Editing a minibinder against a phage replisome organizer domain

The target is a phage replisome organizer N-terminal domain-containing protein from Erysipelotrichales, and the sequence used here may be just one domain of it. The binder is a helical miniprotein of 64 residues.

Target sequence: MAETKRYYWIKLKEDFFQDDAISWIEEQKDGKECCLFYLKLCLKSLRNQGVLVRYIGDSLIPYDEKKLAEITSTRLHIVKKSIKLLSEAGLITVMDTREIQIKEFKNLVDRKLLLKR

Starting binder sequence: EDVDVSGFTDVELLNYILDVIQSYLYGLISEKEAKRRFYKGIKYHPEMKDDLLSLMKMDFGPNF

Predicted starting complex, target first:
Amino acid sequence: MAETKRYYWIKLKEDFFQDDAISWIEEQKDGKECCLFYLKLCLKSLRNQGVLVRYIGDSLIPYDEKKLAEITSTRLHIVKKSIKLLSEAGLITVMDTREIQIKEFKNLVDRKLLLKR
Amino acid sequence: EDVDVSGFTDVELLNYILDVIQSYLYGLISEKEAKRRFYKGIKYHPEMKDDLLSLMKMDFGPNF
Repeated sequence: MAETKRYYWIKLKEDFFQDDAISWIEEQKDGKECCLFYLKLCLKSLRNQGVLVRYIGDSLIPYDEKKLAEITSTRLHIVKKSIKLLSEAGLITVMDTREIQIKEFKNLVDRKLLLKR
Repeated sequence: EDVDVSGFTDVELLNYILDVIQSYLYGLISEKEAKRRFYKGIKYHPEMKDDLLSLMKMDFGPNF
């Protein structure tokens, strides 16, 4: 039996750049880099339904800021600024466990049915 | 069949590139095809090249 899997696919709405939160971030110094970092976080969170964690064995381990800088190819200064701005804008949540969650992740994605080869 | 990208808005181009990245991540296209689609997408939109390269380099490495 072929196994069919459903995957999340990011598709931005036509008015993405007119959203109040996105517009506010782009108005900040380095705002385009911060918005770009947000998209990188969304892409890295796809396999964990909008949560920025990685598997190490059976454990889910949150990415710290230095690791986020590494995996997104983003300067640490921008990562720190982006996390602050994105949280203030309501686009992400930094949990007490230090996990970063993409707010309303399901509104950013479609689920697609993929047929494996 | 090639998509006509010459008239894309910023959001349309961004979604096109995001689709390229996600298609590669899910194993639907090769790295070679991903490169072909990326450079097609930015041909008429050079002002967005550096930002979109940053997205591609995250998964394909610094030499993309």

The site combines a strand, a loop and several helices. The target's Y7 to I10 form the strand, K11 to E14 the loop, and its helices contribute F17, L36, L39, L43 and L46, along with the charged K40 and K44. In the starting design, binder helix 1 runs along the strand and loop and touches F17, L39 and L43, while helix 3 lies against the target's L36, K40, L43 and K44.

All structures and binding effects described here are computed, and none has been measured. Each mutant is made from the best design so far and compared with it.

1. The first edit is D19->N in binder helix 1, where the aspartate only grazes target W9. Predicted affinity is essentially unchanged, and the starting design stays. The asparagine rests more fully against W9, but that contact and the removal of a charge bring no net benefit.

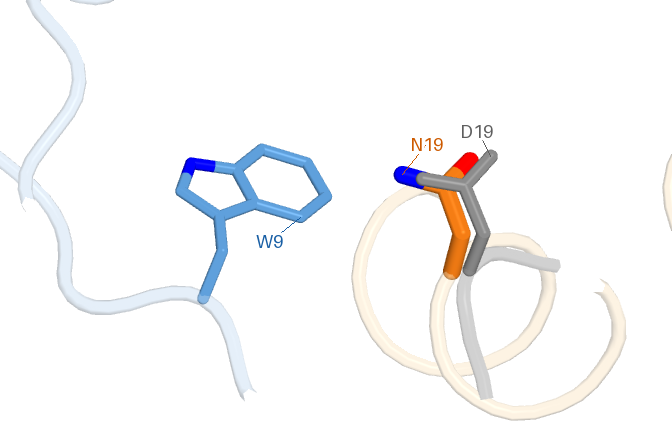
D19->N beside target W9, with the old side chain in gray, the new one in orange and target residues in blue. Throughout, dashed lines are the polar contacts of just the one model drawn; the description keeps to bonds found in a majority of the models.

2. This mutant combines D10->K and G41->A. Binder D10, in helix 1, lies against target F17, while G41, in helix 2, has no lasting contact with the target. Predicted affinity rises, and both edits are carried forward. The lysine keeps the F17 contact and adds a salt bridge to target E26, although binder L14 loses touch with target L39. A positive charge probably suits the neighborhood of E26 better, and alanine, still away from the target, may steady its helix. The two contributions cannot be separated.

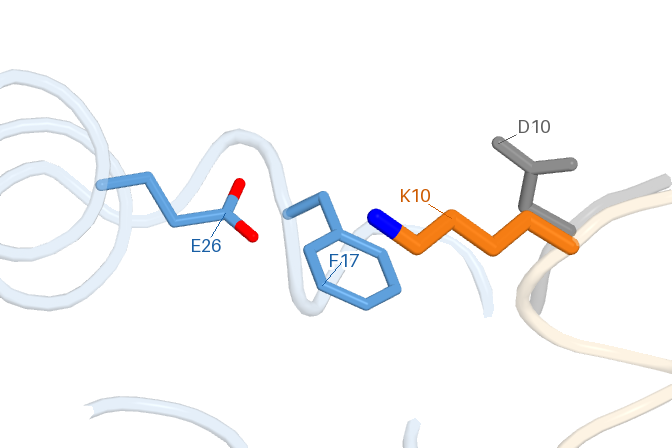
D10->K with target F17 and E26.

3. Next come N15->D and D59->W together. Binder N15, in helix 1, sits against target K11 and L12 and hydrogen bonds to the L12 backbone; D59, in helix 3, forms a salt bridge with target K44. The mutant is far less likely to bind, by the model, and is dropped. It has no reliable placement on the target. Aspartate lacks asparagine's hydrogen-bond donor, and tryptophan replaces an ion pair with a bulky ring, so either edit or both could be responsible.

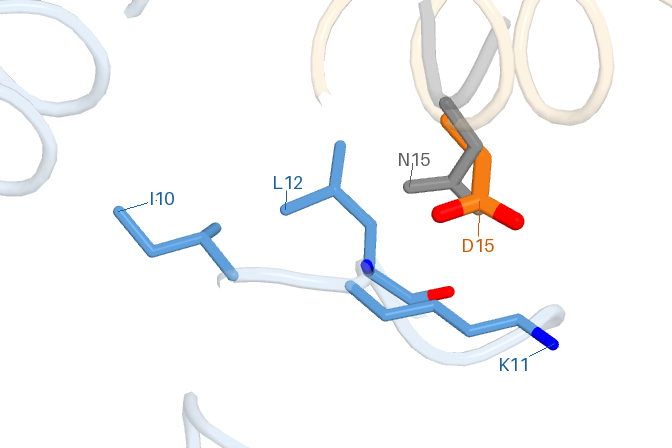
N15->D near target I10, K11 and L12, with the mutant superimposed on the earlier design's pose.

4. S54->L changes a helix 3 serine that hydrogen bonds to target K40. Predicted affinity falls, so the serine stays. The leucine reaches target L36 and bonds to K40 through its backbone, but its neighbors rearrange: binder L55 loses target K40, M58 loses K44, and D59 trades its K44 salt bridge for contacts with I71. The larger side chain seems to nudge helix 3 off its seat.

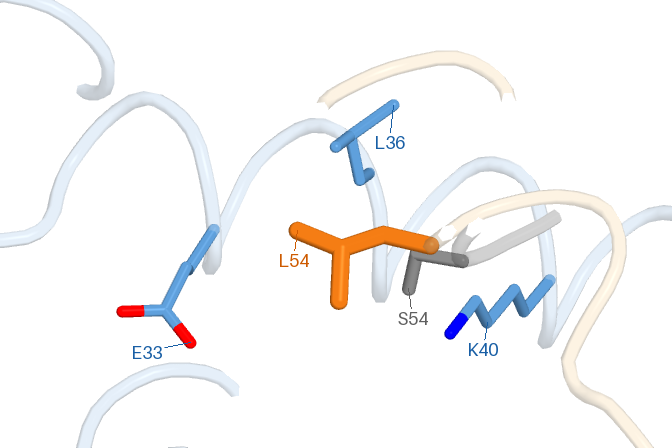
S54->L with target E33, L36 and K40.

5. D19->Q lengthens and neutralizes the binder aspartate, which at this point brushes target W9 and K112. Predicted affinity hardly moves, and the edit is not kept. Like asparagine, glutamine lies against W9, apparently without adding much.

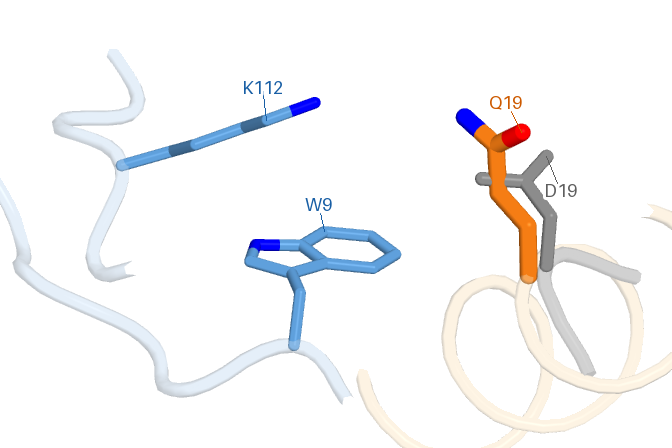
D19->Q with target W9 and K112.

6. Q22->Y alters a helix 1 glutamine that nestles among target W9, I10, L43 and L46 and hydrogen bonds to the I10 backbone. The edit is computed to be unfavorable and is discarded. Tyrosine touches the same residues without the hydrogen bond, and nearby contacts slip: binder L18 moves from target L12 to I10, I21 loses L43, and Y26 loses W9. The ring is probably too bulky to fit without disturbing the helix.

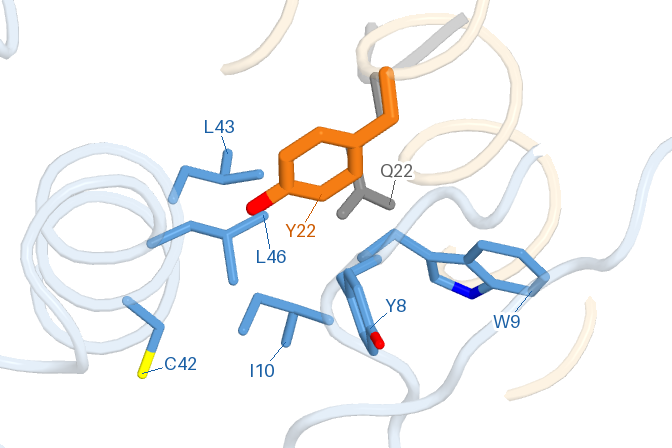
Q22->Y among target Y8, W9, I10, C42, L43 and L46.

7. N15->V replaces the binder asparagine that lies along target K11 and L12 and bonds to the L12 backbone. Predicted affinity drops sharply, and the mutant is rejected. No convincing complex is modelled. With this edit made alone, the loss can be assigned to position 15. Valine cannot supply the side-chain hydrogen bond, and its branched shape is also less comfortable in a helix.

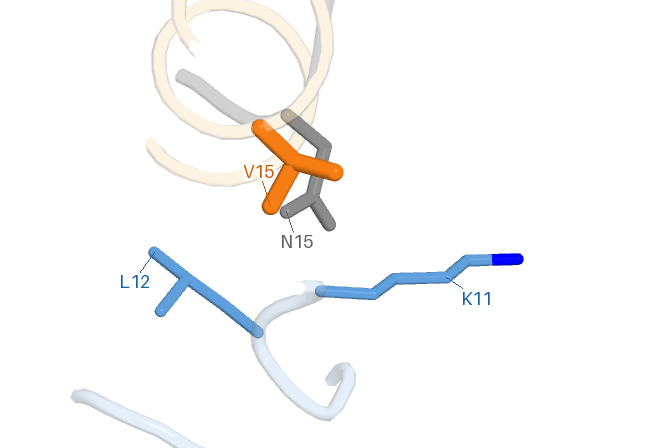
N15->V near target K11 and L12, with the mutant superimposed on the earlier design's pose.

8. D59->E adds a methylene to the helix 3 aspartate that pairs with target K44. Predicted affinity increases, making this the best design so far. The glutamate only just reaches K44 in this model, so the local contacts do not explain the gain. Elsewhere, binder V11 picks up target L12, and D19 forms a salt bridge with target K112. Glutamate's greater preference for helices may help.

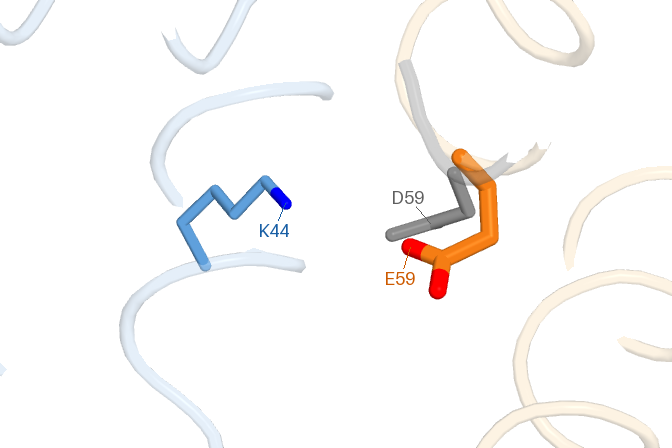
D59->E with target K44.

9. D19->Q is tried on this new background, where the binder aspartate is paired with target K112. The mutant is about as likely to bind, by the model, so D19 remains. Glutamine exchanges the salt bridge for contact with target W9, suggesting that the two are of similar, perhaps small, value.

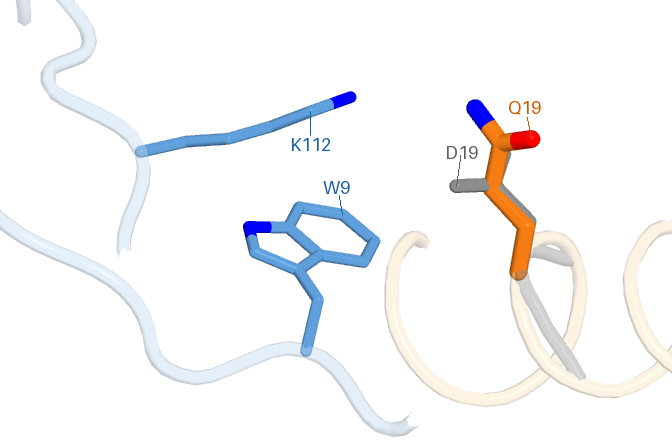
D19->Q with target W9 and K112.

10. L18->M changes a helix 1 leucine that rests on target L12 and L43. The edit is computed to be favorable and is carried forward. Methionine holds those contacts and extends to target I10, while binder L14 regains target L39 and D19 shifts from K112 to W9. Binder I21 loses target L43, and Q22 loses its hydrogen bond to I10. The longer, more flexible side chain probably fills this hydrophobic patch well enough to outweigh those losses.

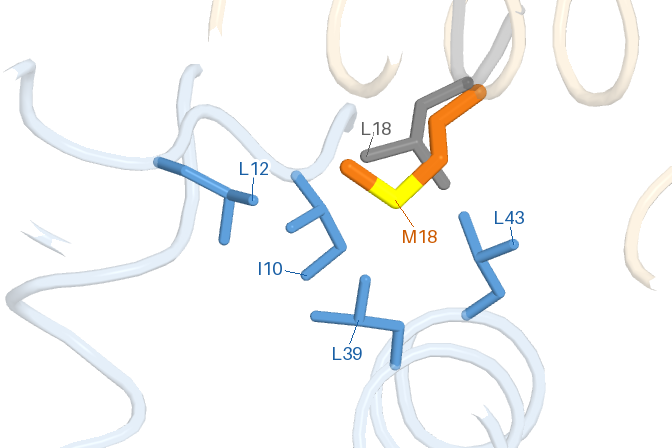
L18->M among target I10, L12, L39 and L43.

11. D19->Q returns, now with the binder aspartate lying against target W9. Predicted affinity holds level, and the edit is set aside. Glutamine makes the same W9 contact. Binder Q22 recovers its bond to the target I10 backbone but loses L46, and binder L28 touches target Y7, with no evident net effect.

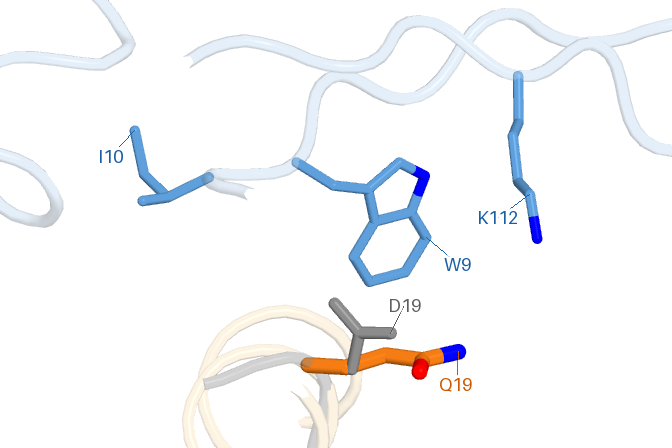
D19->Q with target W9, I10 and K112.

12. D51->V puts a hydrophobic residue in helix 3, where the aspartate skims target L36. There is no clear change in predicted affinity, and D51 is retained. Valine gets no better purchase on L36, so the position probably lies too near the rim for its greasiness to pay. Binder K57 also loses a backbone hydrogen bond to target S73.

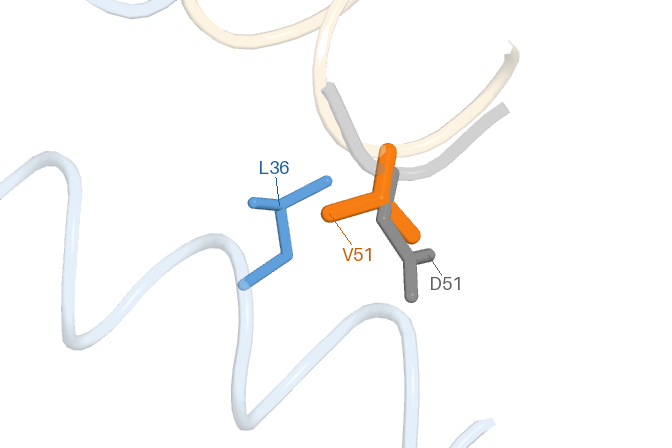
D51->V beside target L36.

13. M18->N and Q22->W are made together, a turn apart on helix 1. Binder M18 contacts target I10, L12 and L43, and Q22 contacts W9, L43 and L46. Predicted affinity decreases steeply, and neither edit is kept. The model finds no dependable binding arrangement. Asparagine puts a short polar group on a hydrophobic patch, and tryptophan is larger than the tyrosine that fared poorly at 22. Both are plausible causes, and this mutant cannot tell them apart.

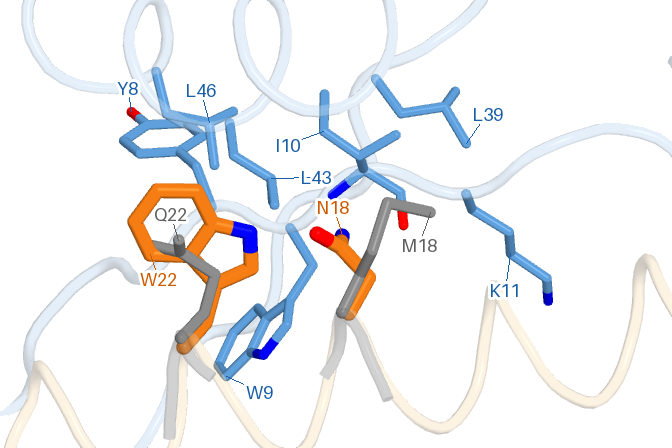
M18->N and Q22->W near target W9, I10, L39, L43 and L46, with the mutant superimposed on the earlier design's pose.

14. Y26->D removes the helix 1 tyrosine that covers target Y7, Y8 and W9 and hydrogen bonds to the Y8 backbone. The mutant is less likely to bind, by the model, so the tyrosine stays. Aspartate finds a salt bridge with target R47 but gives up the strand contacts. An exposed ion pair seems a poor substitute for a ring that both packs and hydrogen bonds.

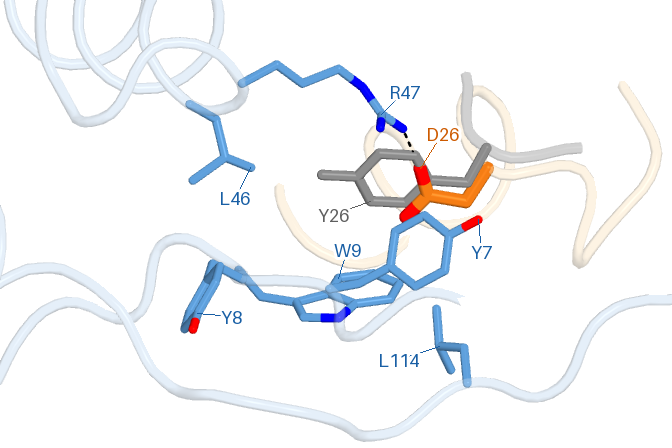
Y26->D with target Y7, Y8, W9 and R47.

15. D19->N is revisited, with the binder aspartate still against target W9. The edit is computed to be roughly neutral and is not adopted. Asparagine sits on W9 too, so the charge here appears to matter little.

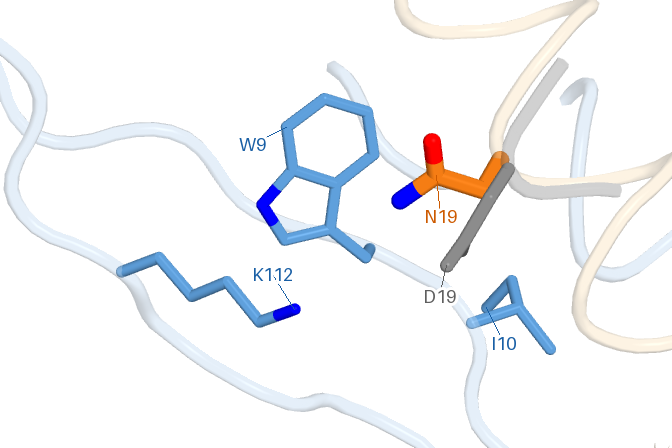
D19->N with target W9, I10 and K112.

16. V11->D changes a valine near the start of helix 1 that touches target L12, E14 and F17. Predicted affinity falls a long way, and the valine is retained. The mutant cannot be placed on the target with confidence. A carboxylate here would face hydrophobic side chains and the like charge of E14, probably paying for both lost water and repulsion.

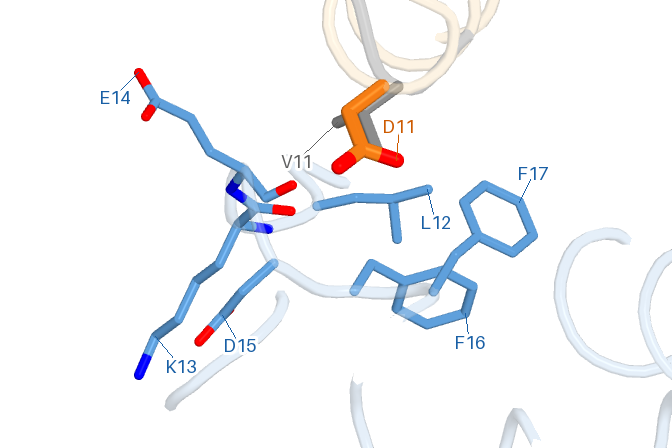
V11->D near target L12, E14 and F17, with the mutant superimposed on the earlier design's pose.

17. Q22->L swaps the binder glutamine, now touching target W9, L43 and L46, for a nonpolar residue of similar size. Predicted affinity stays about the same, and glutamine remains. Leucine reproduces those contacts. Set beside the tyrosine result, this suggests that size matters more than polarity here, though the glutamine has already lost its hydrogen bond in this background.

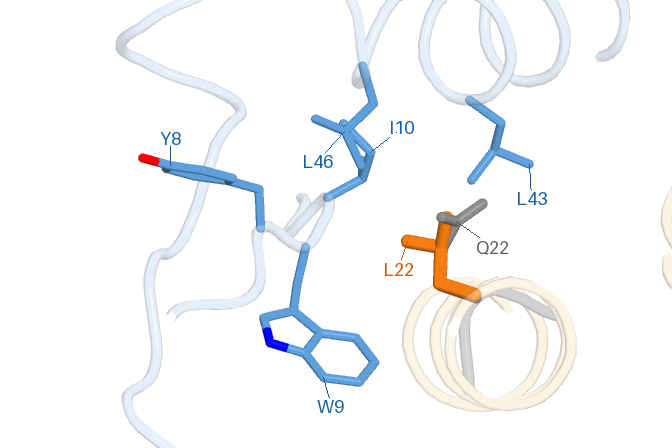
Q22->L among target Y8, W9, I10, L43 and L46.

18. S23->T adds a methyl group to a helix 1 serine in only glancing contact with target W9. The model sees little difference in binding, and the edit is left behind. Threonine hydrogen bonds to W9, while binder L28 loses its contact with that ring, and the two may cancel.

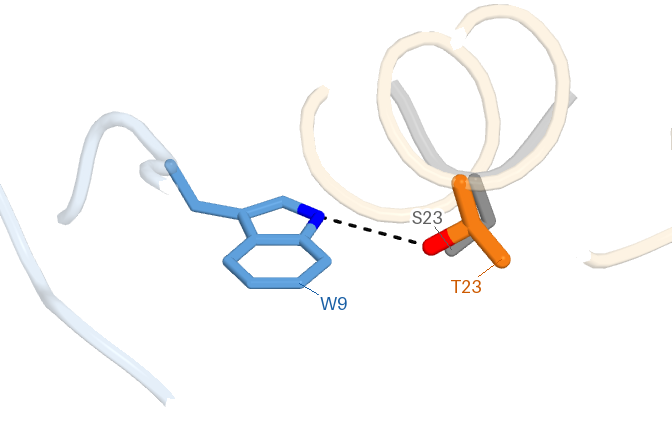
S23->T beside target W9.

19. M58->D replaces the helix 3 methionine that lies among target K40, L43, K44 and T72. The edit is computed to be strongly unfavorable and is rejected. Aspartate still touches K40 and T72 and makes a salt bridge and a backbone hydrogen bond with K44, but it loses L43. Binder K57 also loses its bond to target S73. Although lined with lysines, this spot probably needs a nonpolar side chain against their aliphatic stems and L43.

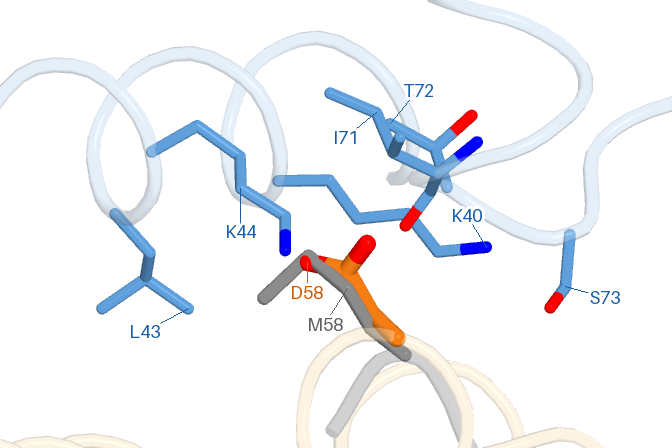
M58->D among target K40, L43, K44, I71, T72 and S73.

The best design overall is mutant 10, which carries D10->K, L18->M, G41->A and D59->E. Its predicted affinity is far higher than the starting design's, and its interface is modelled with confidence. In the final model, binder E59 does form a salt bridge with target K44, whereas K10 touches target F17 without bridging to E26, so these ion pairs vary between models.

Final binder sequence: EDVDVSGFTKVELLNYIMDVIQSYLYGLISEKEAKRRFYKAIKYHPEMKDDLLSLMKMEFGPNF

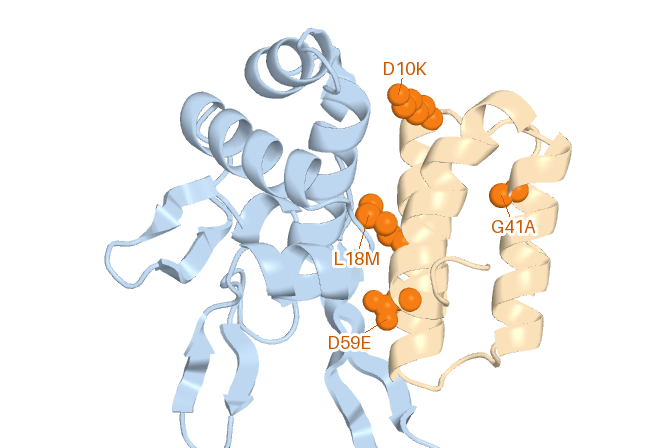
The whole final complex, with the target in pale blue, the binder in pale orange and the side chains that differ from the start as orange spheres.

The predictions favor a binder whose helix 1 lays nonpolar side chains along the target's hydrophobic surface and hydrogen bonds to its exposed backbone. That means valine at 11 against target L12 and F17, methionine at 18 reaching I10, L12 and L43, asparagine at 15 bonding to the L12 backbone, and tyrosine at 26 on the strand. Binder L14 also sits in this surface but is untested. Position 22 suits a medium-sized residue, either glutamine or leucine. On helix 3, the predictions favor serine at 54 beside target K40, methionine at 58 reaching L43, and glutamate at 59 near K44. Lysine at 10 and alanine at 41 are supported only as a pair, and binder positions 19, 23 and 51 are indifferent to the substitutions tried.

The changes to avoid, by the model, are aspartate at binder positions 11, 26 or 58, replacing the asparagine at 15, an aromatic ring at 22, and leucine's bulk at 54. Where a side chain already packs well against this target, trading it for a salt bridge is predicted to weaken binding.